Researcher: An isoleucine, with binder side chains gathered around it, marks the site on our target, a general stress protein from Bacteroidota.

The target sequence is: MNSWKSVEEIEDFYTLLENSANKPQIIFKDSTTCGISAHAKYRLENGFEKIEGKADFNYLDLLTFRPISNLIAKELKVTHQSPQIIILKDKQVVYTSSHNAIDPAVIARHLS

The starting minibinder, 84 residues long, is: NIFRRMSREFYRLLRDFERRGPRNLSRRQLDRYLSMAFSFHEGMEDYYYDNPGEFGDDDDLSRRAYRRIMRRIERFVFRIIALQ

The two are predicted to dock like this:
Amino acid sequence: MNSWKSVEEIEDFYTLLENSANKPQIIFKDSTTCGISAHAKYRLENGFEKIEGKADFNYLDLLTFRPISNLIAKELKVTHQSPQIIILKDKQVVYTSSHNAIDPAVIARHLS
Amino acid sequence: NIFRRMSREFYRLLRDFERRGPRNLSRRQLDRYLSMAFSFHEGMEDYYYDNPGEFGDDDDLSRRAYRRIMRRIERFVFRIIALQ
């Protein structure tokens, strides 16, 4: 996930939320010890060309930064799932997917 | 305790899945098992990280039990996906 900006502070979340007014923001919540998340991460990396340039990419280690993961779920009114993709435009959630549904081709369709 | 109850419930689900004959299950039935497996995995992960005082040090048997059941749930998930 080298091309993804790590969300490590509460301010990082509010910054990406503001940035969603100018460019779509993707949040990937990763459970770093979980094989389900590892599989989703592999799929995102393999299909990154389908979404590259179309959004800003934000990575959350949800095990290390649980307060931020909880804040995201509360503020966006999105039930937490692990792993999870959230797409933001103009501070609004336009798409979410989780687990084996995480698919770069599907994500690309929501970035246009 | 809550962790032990969740563990027993998961193993009951797994035994039920095996008893019904996995190859005999419809795609809709497999999707229901998959959904329940995800719910167990997320619920146990949330409980573990929300309750660090219940799960001792790294070498504690309770932490090892957590890691073991999480790996077992993950194997179950990928087995269901492979059947579809």

Modeller: That is the target's I36, and the binder meets the site with its second and third helices. All structures and binding outcomes here are computed predictions, not measurements. Every swap is in the binder, and each mutant is built on and compared with the reference, meaning the best design so far.

Researcher: Can a mutant with E to R at position 45 out-bind the starting design?

Modeller: No, it is predicted to fall far short. The binder's E45, in helix 2, hydrogen-bonds to the target's S31 and S82 and rests against its L63. With arginine, no reliable bound arrangement emerges. A carboxylate can accept bonds from serine hydroxyls, a role that a longer, positive side chain probably cannot fill.

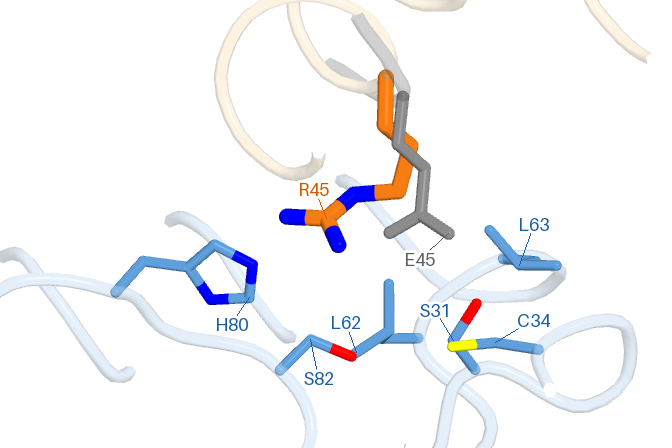
E to R at position 45, with the old side chain gray, the new one orange, and target residues including S31, L63 and S82 blue. The close-ups each come from a single predicted structure, whose polar contacts are dashed; the description keeps to bonds found in a majority of the models.

Researcher: Does E to R at position 42 weaken or strengthen binding?

Modeller: It weakens predicted binding. In helix 2, the binder's E42 lies against the target's Q81 and hydrogen-bonds to its H99 and S82 backbone. Arginine touches the target's H80 and Q81 and bonds to Q81 instead, which apparently does not repay the loss of the original bonds.

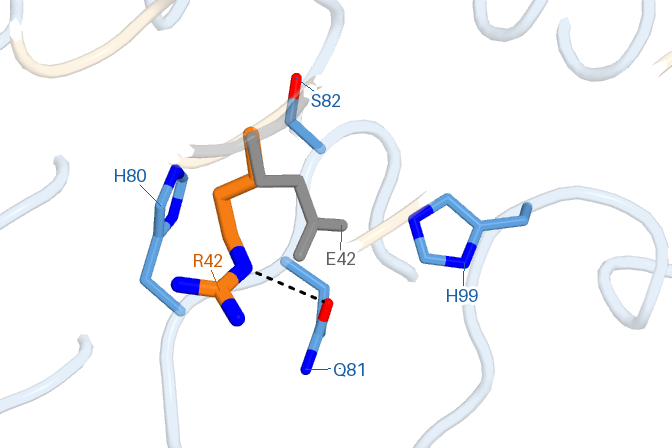
E to R at position 42, with target H80, Q81, S82 and H99.

Researcher: Is Y to V at position 49, together with D to K at position 50, bad news for binding?

Modeller: Yes, the prediction is bad news. On helix 2, Y49 leans on the target's L63 and R66, and D50 forms a salt bridge with that arginine. The mutant cannot be placed with confidence. Losing the ring could hurt, as could facing arginine with a like charge, but the effects cannot be separated here.

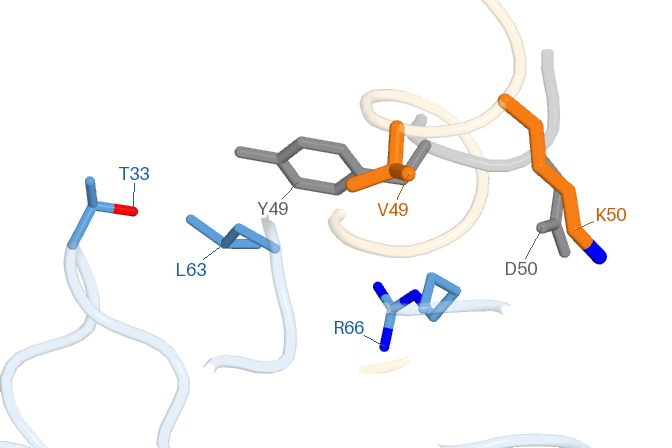
Y to V at position 49 and D to K at position 50, with target T33, L63 and R66.

Researcher: After V to F at position 77, does binding go down?

Modeller: Yes, modelled binding goes down. Either side chain at this helix 3 position touches the target's I36, but with phenylalanine the binder's E74 and F78 lose contact with it. Although the binder's F38 now reaches the target's N100, the larger ring seems to crowd its neighbours off the isoleucine.

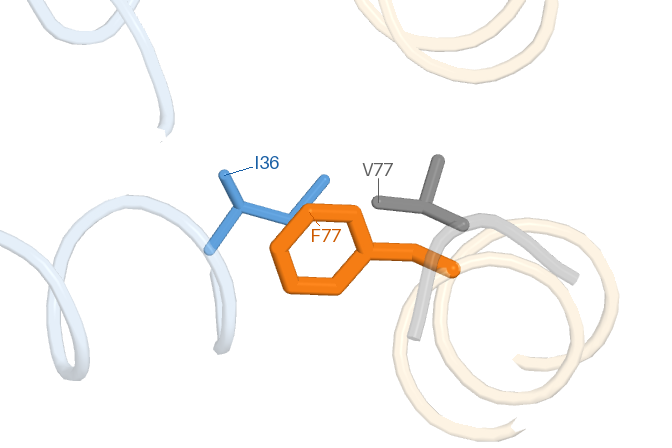
V to F at position 77, with target I36.

Researcher: What happens to binding with E to P at position 45?

Modeller: It is expected to decrease sharply, and the complex becomes uncertain. Proline has nothing to replace the glutamate's hydrogen bonds to the target's S31 and S82, and it may also distort helix 2 at this point.

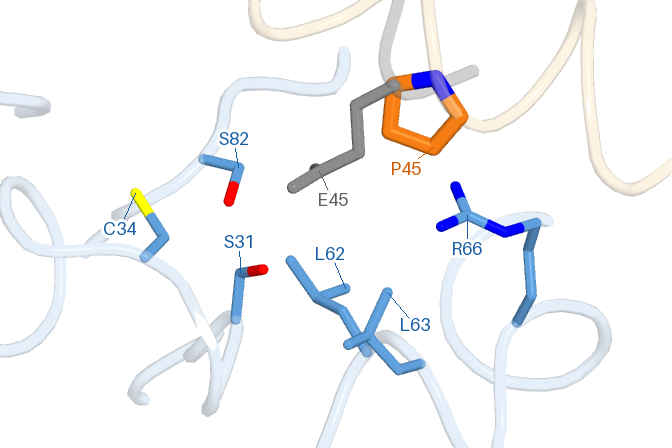
E to P at position 45, with target residues including S31, L63 and S82.

Researcher: Can the mutant with Y to D at position 49 out-bind the reference?

Modeller: No, it falls far short in the predictions, with no dependable placement on the target. Aspartate might seem a good partner for the target's R66, but it is short and charged, and probably cannot replace the broad ring lying across that arginine and the target's L63.

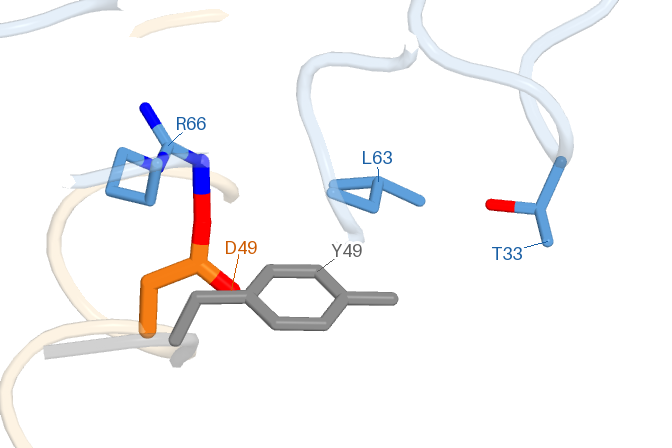
Y to D at position 49, with target T33, L63 and R66.

Researcher: Do D to V at position 50 and V to M at position 77 together weaken or strengthen binding?

Modeller: They greatly weaken computed binding, and leave the binder's placement in doubt. Valine cannot keep the salt bridge to the target's R66, and methionine may fit less neatly beside its I36. Either or both could be responsible.

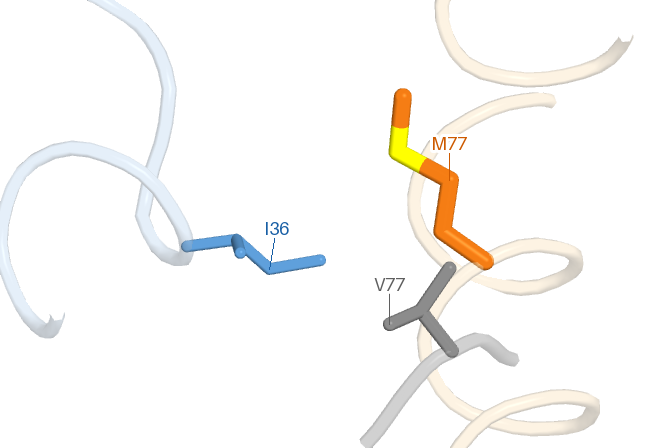
V to M at position 77, with target I36.

Researcher: Is F to Y at position 38, along with I to L at position 81, bad news?

Modeller: No, it is good news for predicted binding, and this mutant becomes the reference. In helix 2, Y38 keeps the ring's contacts with the target's I36 and H99 and adds a hydrogen bond to its N100. In helix 3, L81 touches that asparagine just as isoleucine does. The added hydroxyl is a plausible cause, but neither swap appears alone.

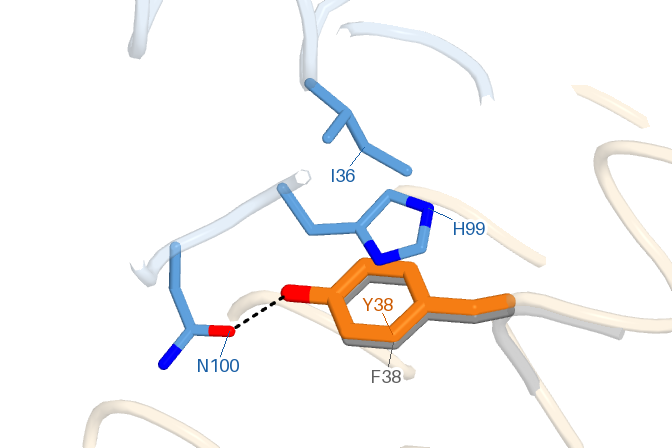
F to Y at position 38, with target I36, H99 and N100.

Researcher: After E to D at position 42, does binding go down?

Modeller: No, it is predicted to go up, so the swap is kept. Aspartate preserves the bonds to the target's H99 and S82 backbone, stays against its Q81, and now nestles against S82 in place of H99. The binder's E74 loses contact with the target's I36. The shorter acid may hold the same partners more snugly.

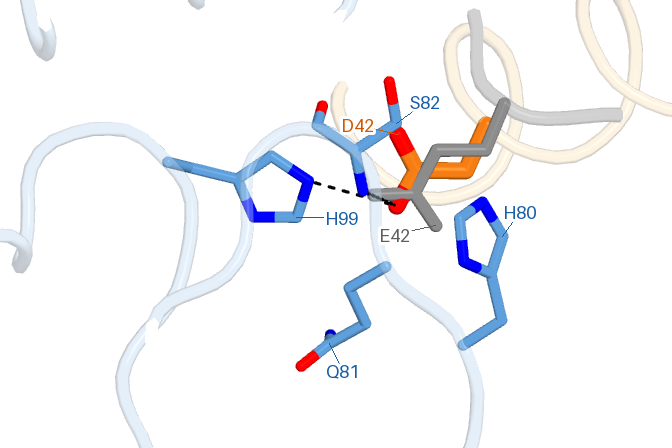
E to D at position 42, with target H80, Q81, S82 and H99.

Researcher: What happens with D to A at position 42?

Modeller: Modelled binding decreases steeply. Alanine makes no lasting contact, so this position's bonds to the target's S82 and H99 disappear. The binder's E74 returns to the target's I36, but that seems poor compensation for the missing carboxylate.

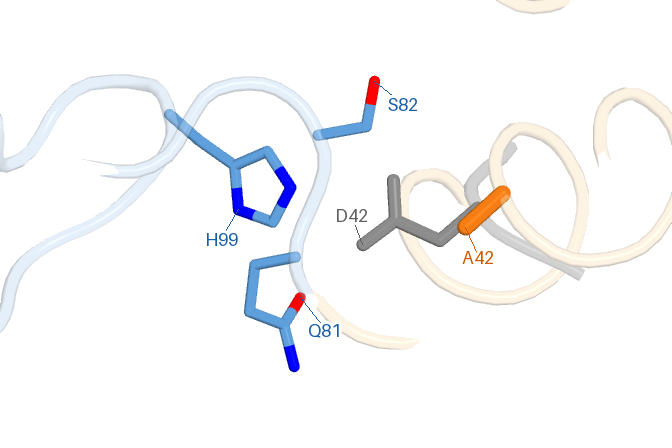
D to A at position 42, with target Q81, S82 and H99.

Researcher: Can a mutant with D to P at position 46 and M to Q at position 70 out-bind the reference?

Modeller: Yes, the predictions say it can, and both swaps carry forward. In helix 2, position 46 trades a salt bridge with the target's R66 for contact with its H80. In helix 3, Q70 grazes the target's C34, where methionine has no stable contact. The binder's H41 gains hydrogen bonds to the backbone and side chain of the target's S82, though the binder's D42 no longer presses against that serine. The binder's D50 also gains a bond to the target's N70. Proline may reseat helix 2, but the gain belongs to the pair.

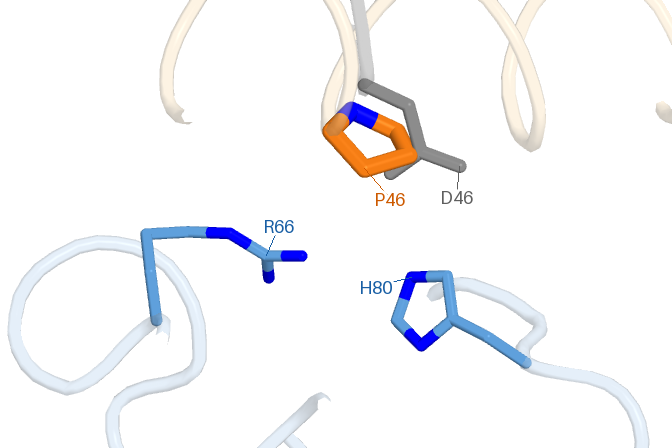
D to P at position 46, with target R66 and H80.

Researcher: Does R to E at position 23 weaken or strengthen binding?

Modeller: Neither; predicted binding is about steady, and the reference stays. This loop position has no persistent target contact with either residue, which may be why reversing its charge matters little. The binder's P46 slips off the target's H80 at no evident cost.

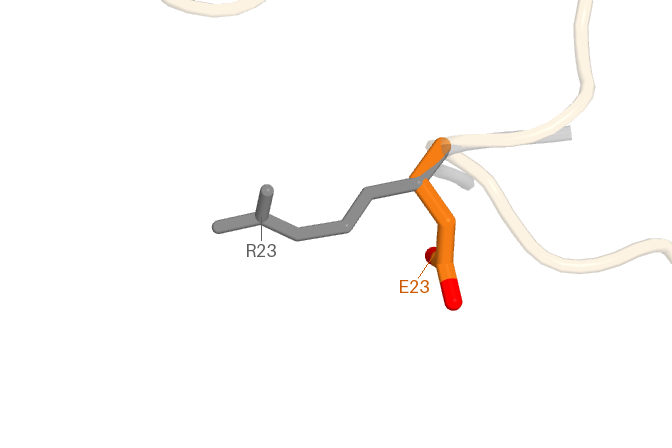
R to E at position 23, with no target residue near enough to draw.

Researcher: Is R to P at position 63 bad news for binding?

Modeller: No, it is computed to be good news, and the proline joins the reference. Neither residue at this helix 3 position holds a contact with the target, so the contacts do not explain the gain.

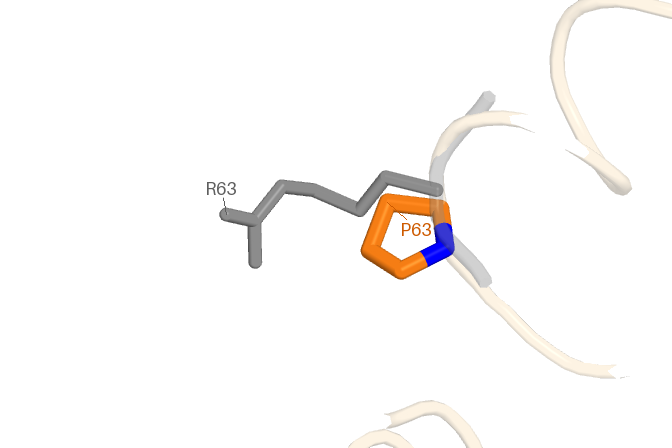
R to P at position 63, with no target residue close enough to show.

Researcher: After E to D at position 45 and Y to E at position 49, does binding go down?

Modeller: Yes, predicted binding goes far down. The binder's D45 only brushes the target's R66 and H80, missing both serines, and its E49 finds no stable partner. Also lost are a bond from binder H41 to target S82, the contact of binder P46 with target H80, and the salt bridge of binder D50. Shorter reach and the missing ring may both contribute.

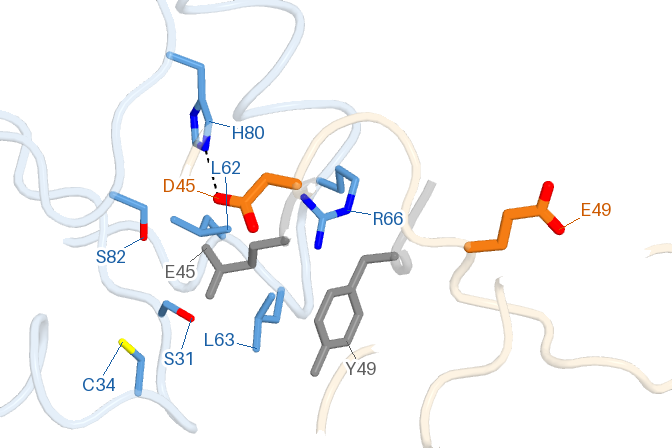
E to D at position 45 and Y to E at position 49, with target residues including S31, L63, R66, H80 and S82.

Researcher: What happens with D to A at position 42 plus Y to M at position 49?

Modeller: Expected binding decreases greatly, and no trustworthy complex emerges. The alanine removes the acid that bonds to the target's S82 and H99, and is very costly alone in an earlier reference. We therefore cannot tell whether methionine could stand in for tyrosine.

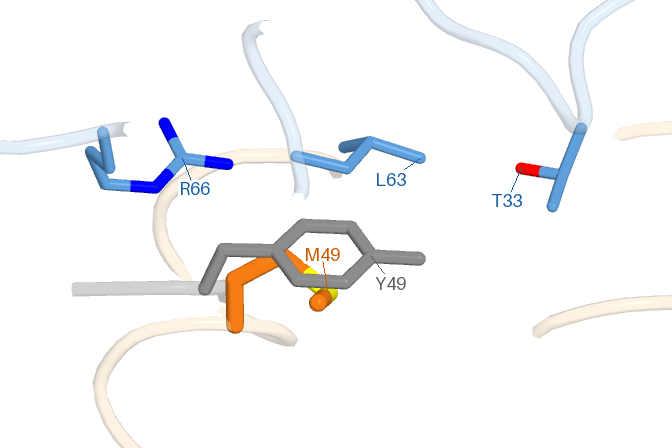
Y to M at position 49, with target T33, L63 and R66.

Researcher: Can the mutant with D to G at position 42 and Q to K at position 70 out-bind the reference?

Modeller: No, it is modelled to fall far short. Glycine loses the aspartate's bonds and merely skims the target's H80. Lysine bonds to the target's T33 backbone, and binder E74 meets target C34, but binder H41 loses a bond to target S82 and binder P46 leaves target H80. The missing acid is the likelier cause, given the alanine result.

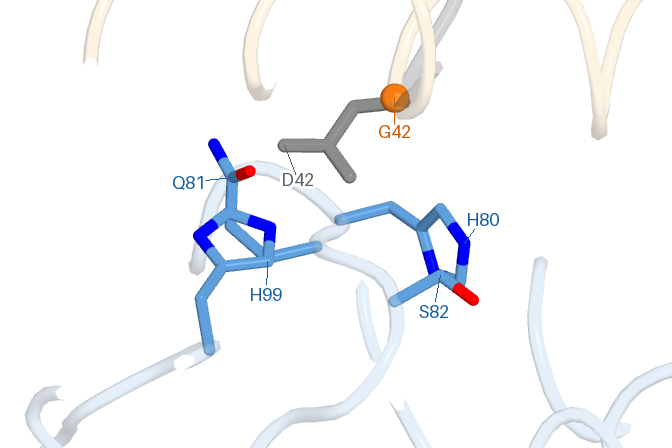
D to G at position 42, with target H80, Q81, S82 and H99.

Researcher: Does Y to K at position 49 weaken or strengthen binding?

Modeller: It severely weakens predicted binding. Lysine still lies against the target's L63 and R66, yet the binder's H41, P46 and D50 lose interactions with the target's S82, H80 and N70, respectively. A flexible, positive chain beside arginine probably supports the helix less well than a flat ring.

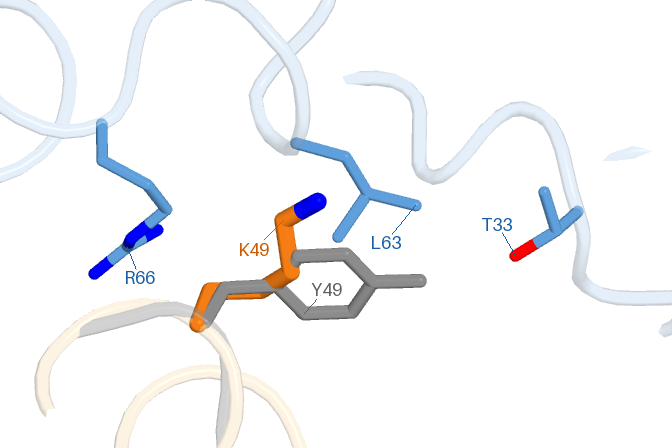
Y to K at position 49, with target T33, L63 and R66.

Researcher: Is Q to W at position 70 bad news?

Modeller: Yes, very bad news for computed binding. Glutamine lightly touches the target's T33 and C34. Tryptophan settles against that cysteine, while the binder's H41 loses a bond to the target's S82. Its bulk may disturb the nearby polar contacts.

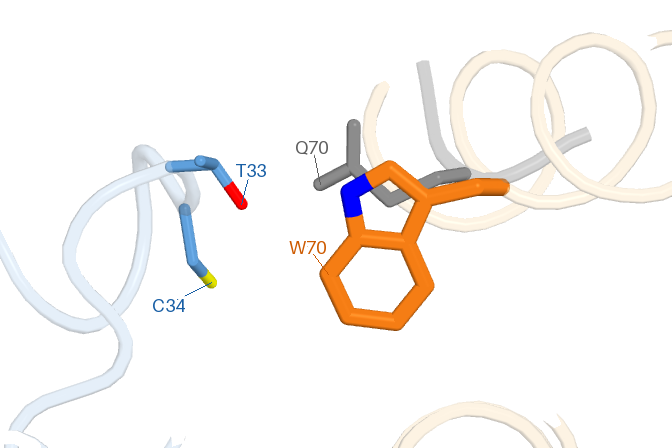
Q to W at position 70, with target T33 and C34.

Researcher: Which design is best overall?

Modeller: The one with F to Y at position 38, E to D at position 42, D to P at position 46, R to P at position 63, M to Q at position 70 and I to L at position 81. It is predicted to bind far better than the start, and its interface is modelled with confidence.

Its sequence is: NIFRRMSREFYRLLRDFERRGPRNLSRRQLDRYLSMAYSFHDGMEPYYYDNPGEFGDDDDLSPRAYRRIQRRIERFVFRILALQ

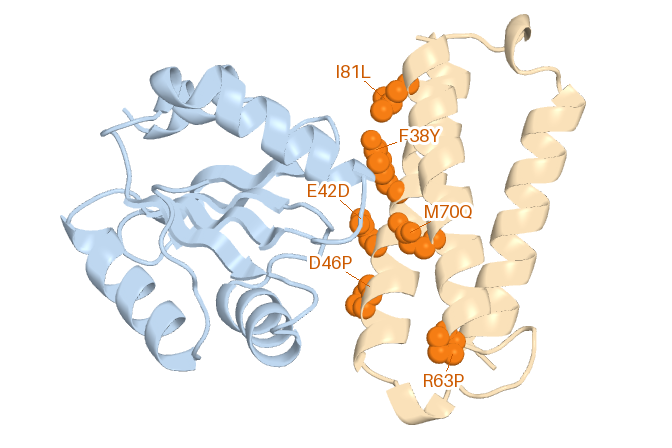
The final complex, with the target pale blue, the binder pale orange, and side chains that differ from the start as orange spheres.

Researcher: What does this target want from a binder?

Modeller: The predictions favor a helix 2 that offers hydrogen bonds to the target's loops: aspartate at position 42 for the target's H99 and S82 backbone, glutamate at 45 for its S31 and S82, and histidine at 41, also bonding to S82. They favor tyrosine at 49 across the target's L63 and R66, with aspartate at 50 facing its R66 and N70, although that acid is never changed alone.

Around the target's I36 they favor the binder's aromatic Y38 and F78 with a compact V77, while the binder's E74 and L81 meet the target's G35 backbone and N100. The binder's Y38 and L81 are supported only as a pair, as are its P46 and Q70, and its P63 helps without a visible contact.

They argue against removing or reversing the acids at binder positions 42 and 45, exchanging the ring at 49 for a charged side chain, and placing bulky aromatics at 70 or 77.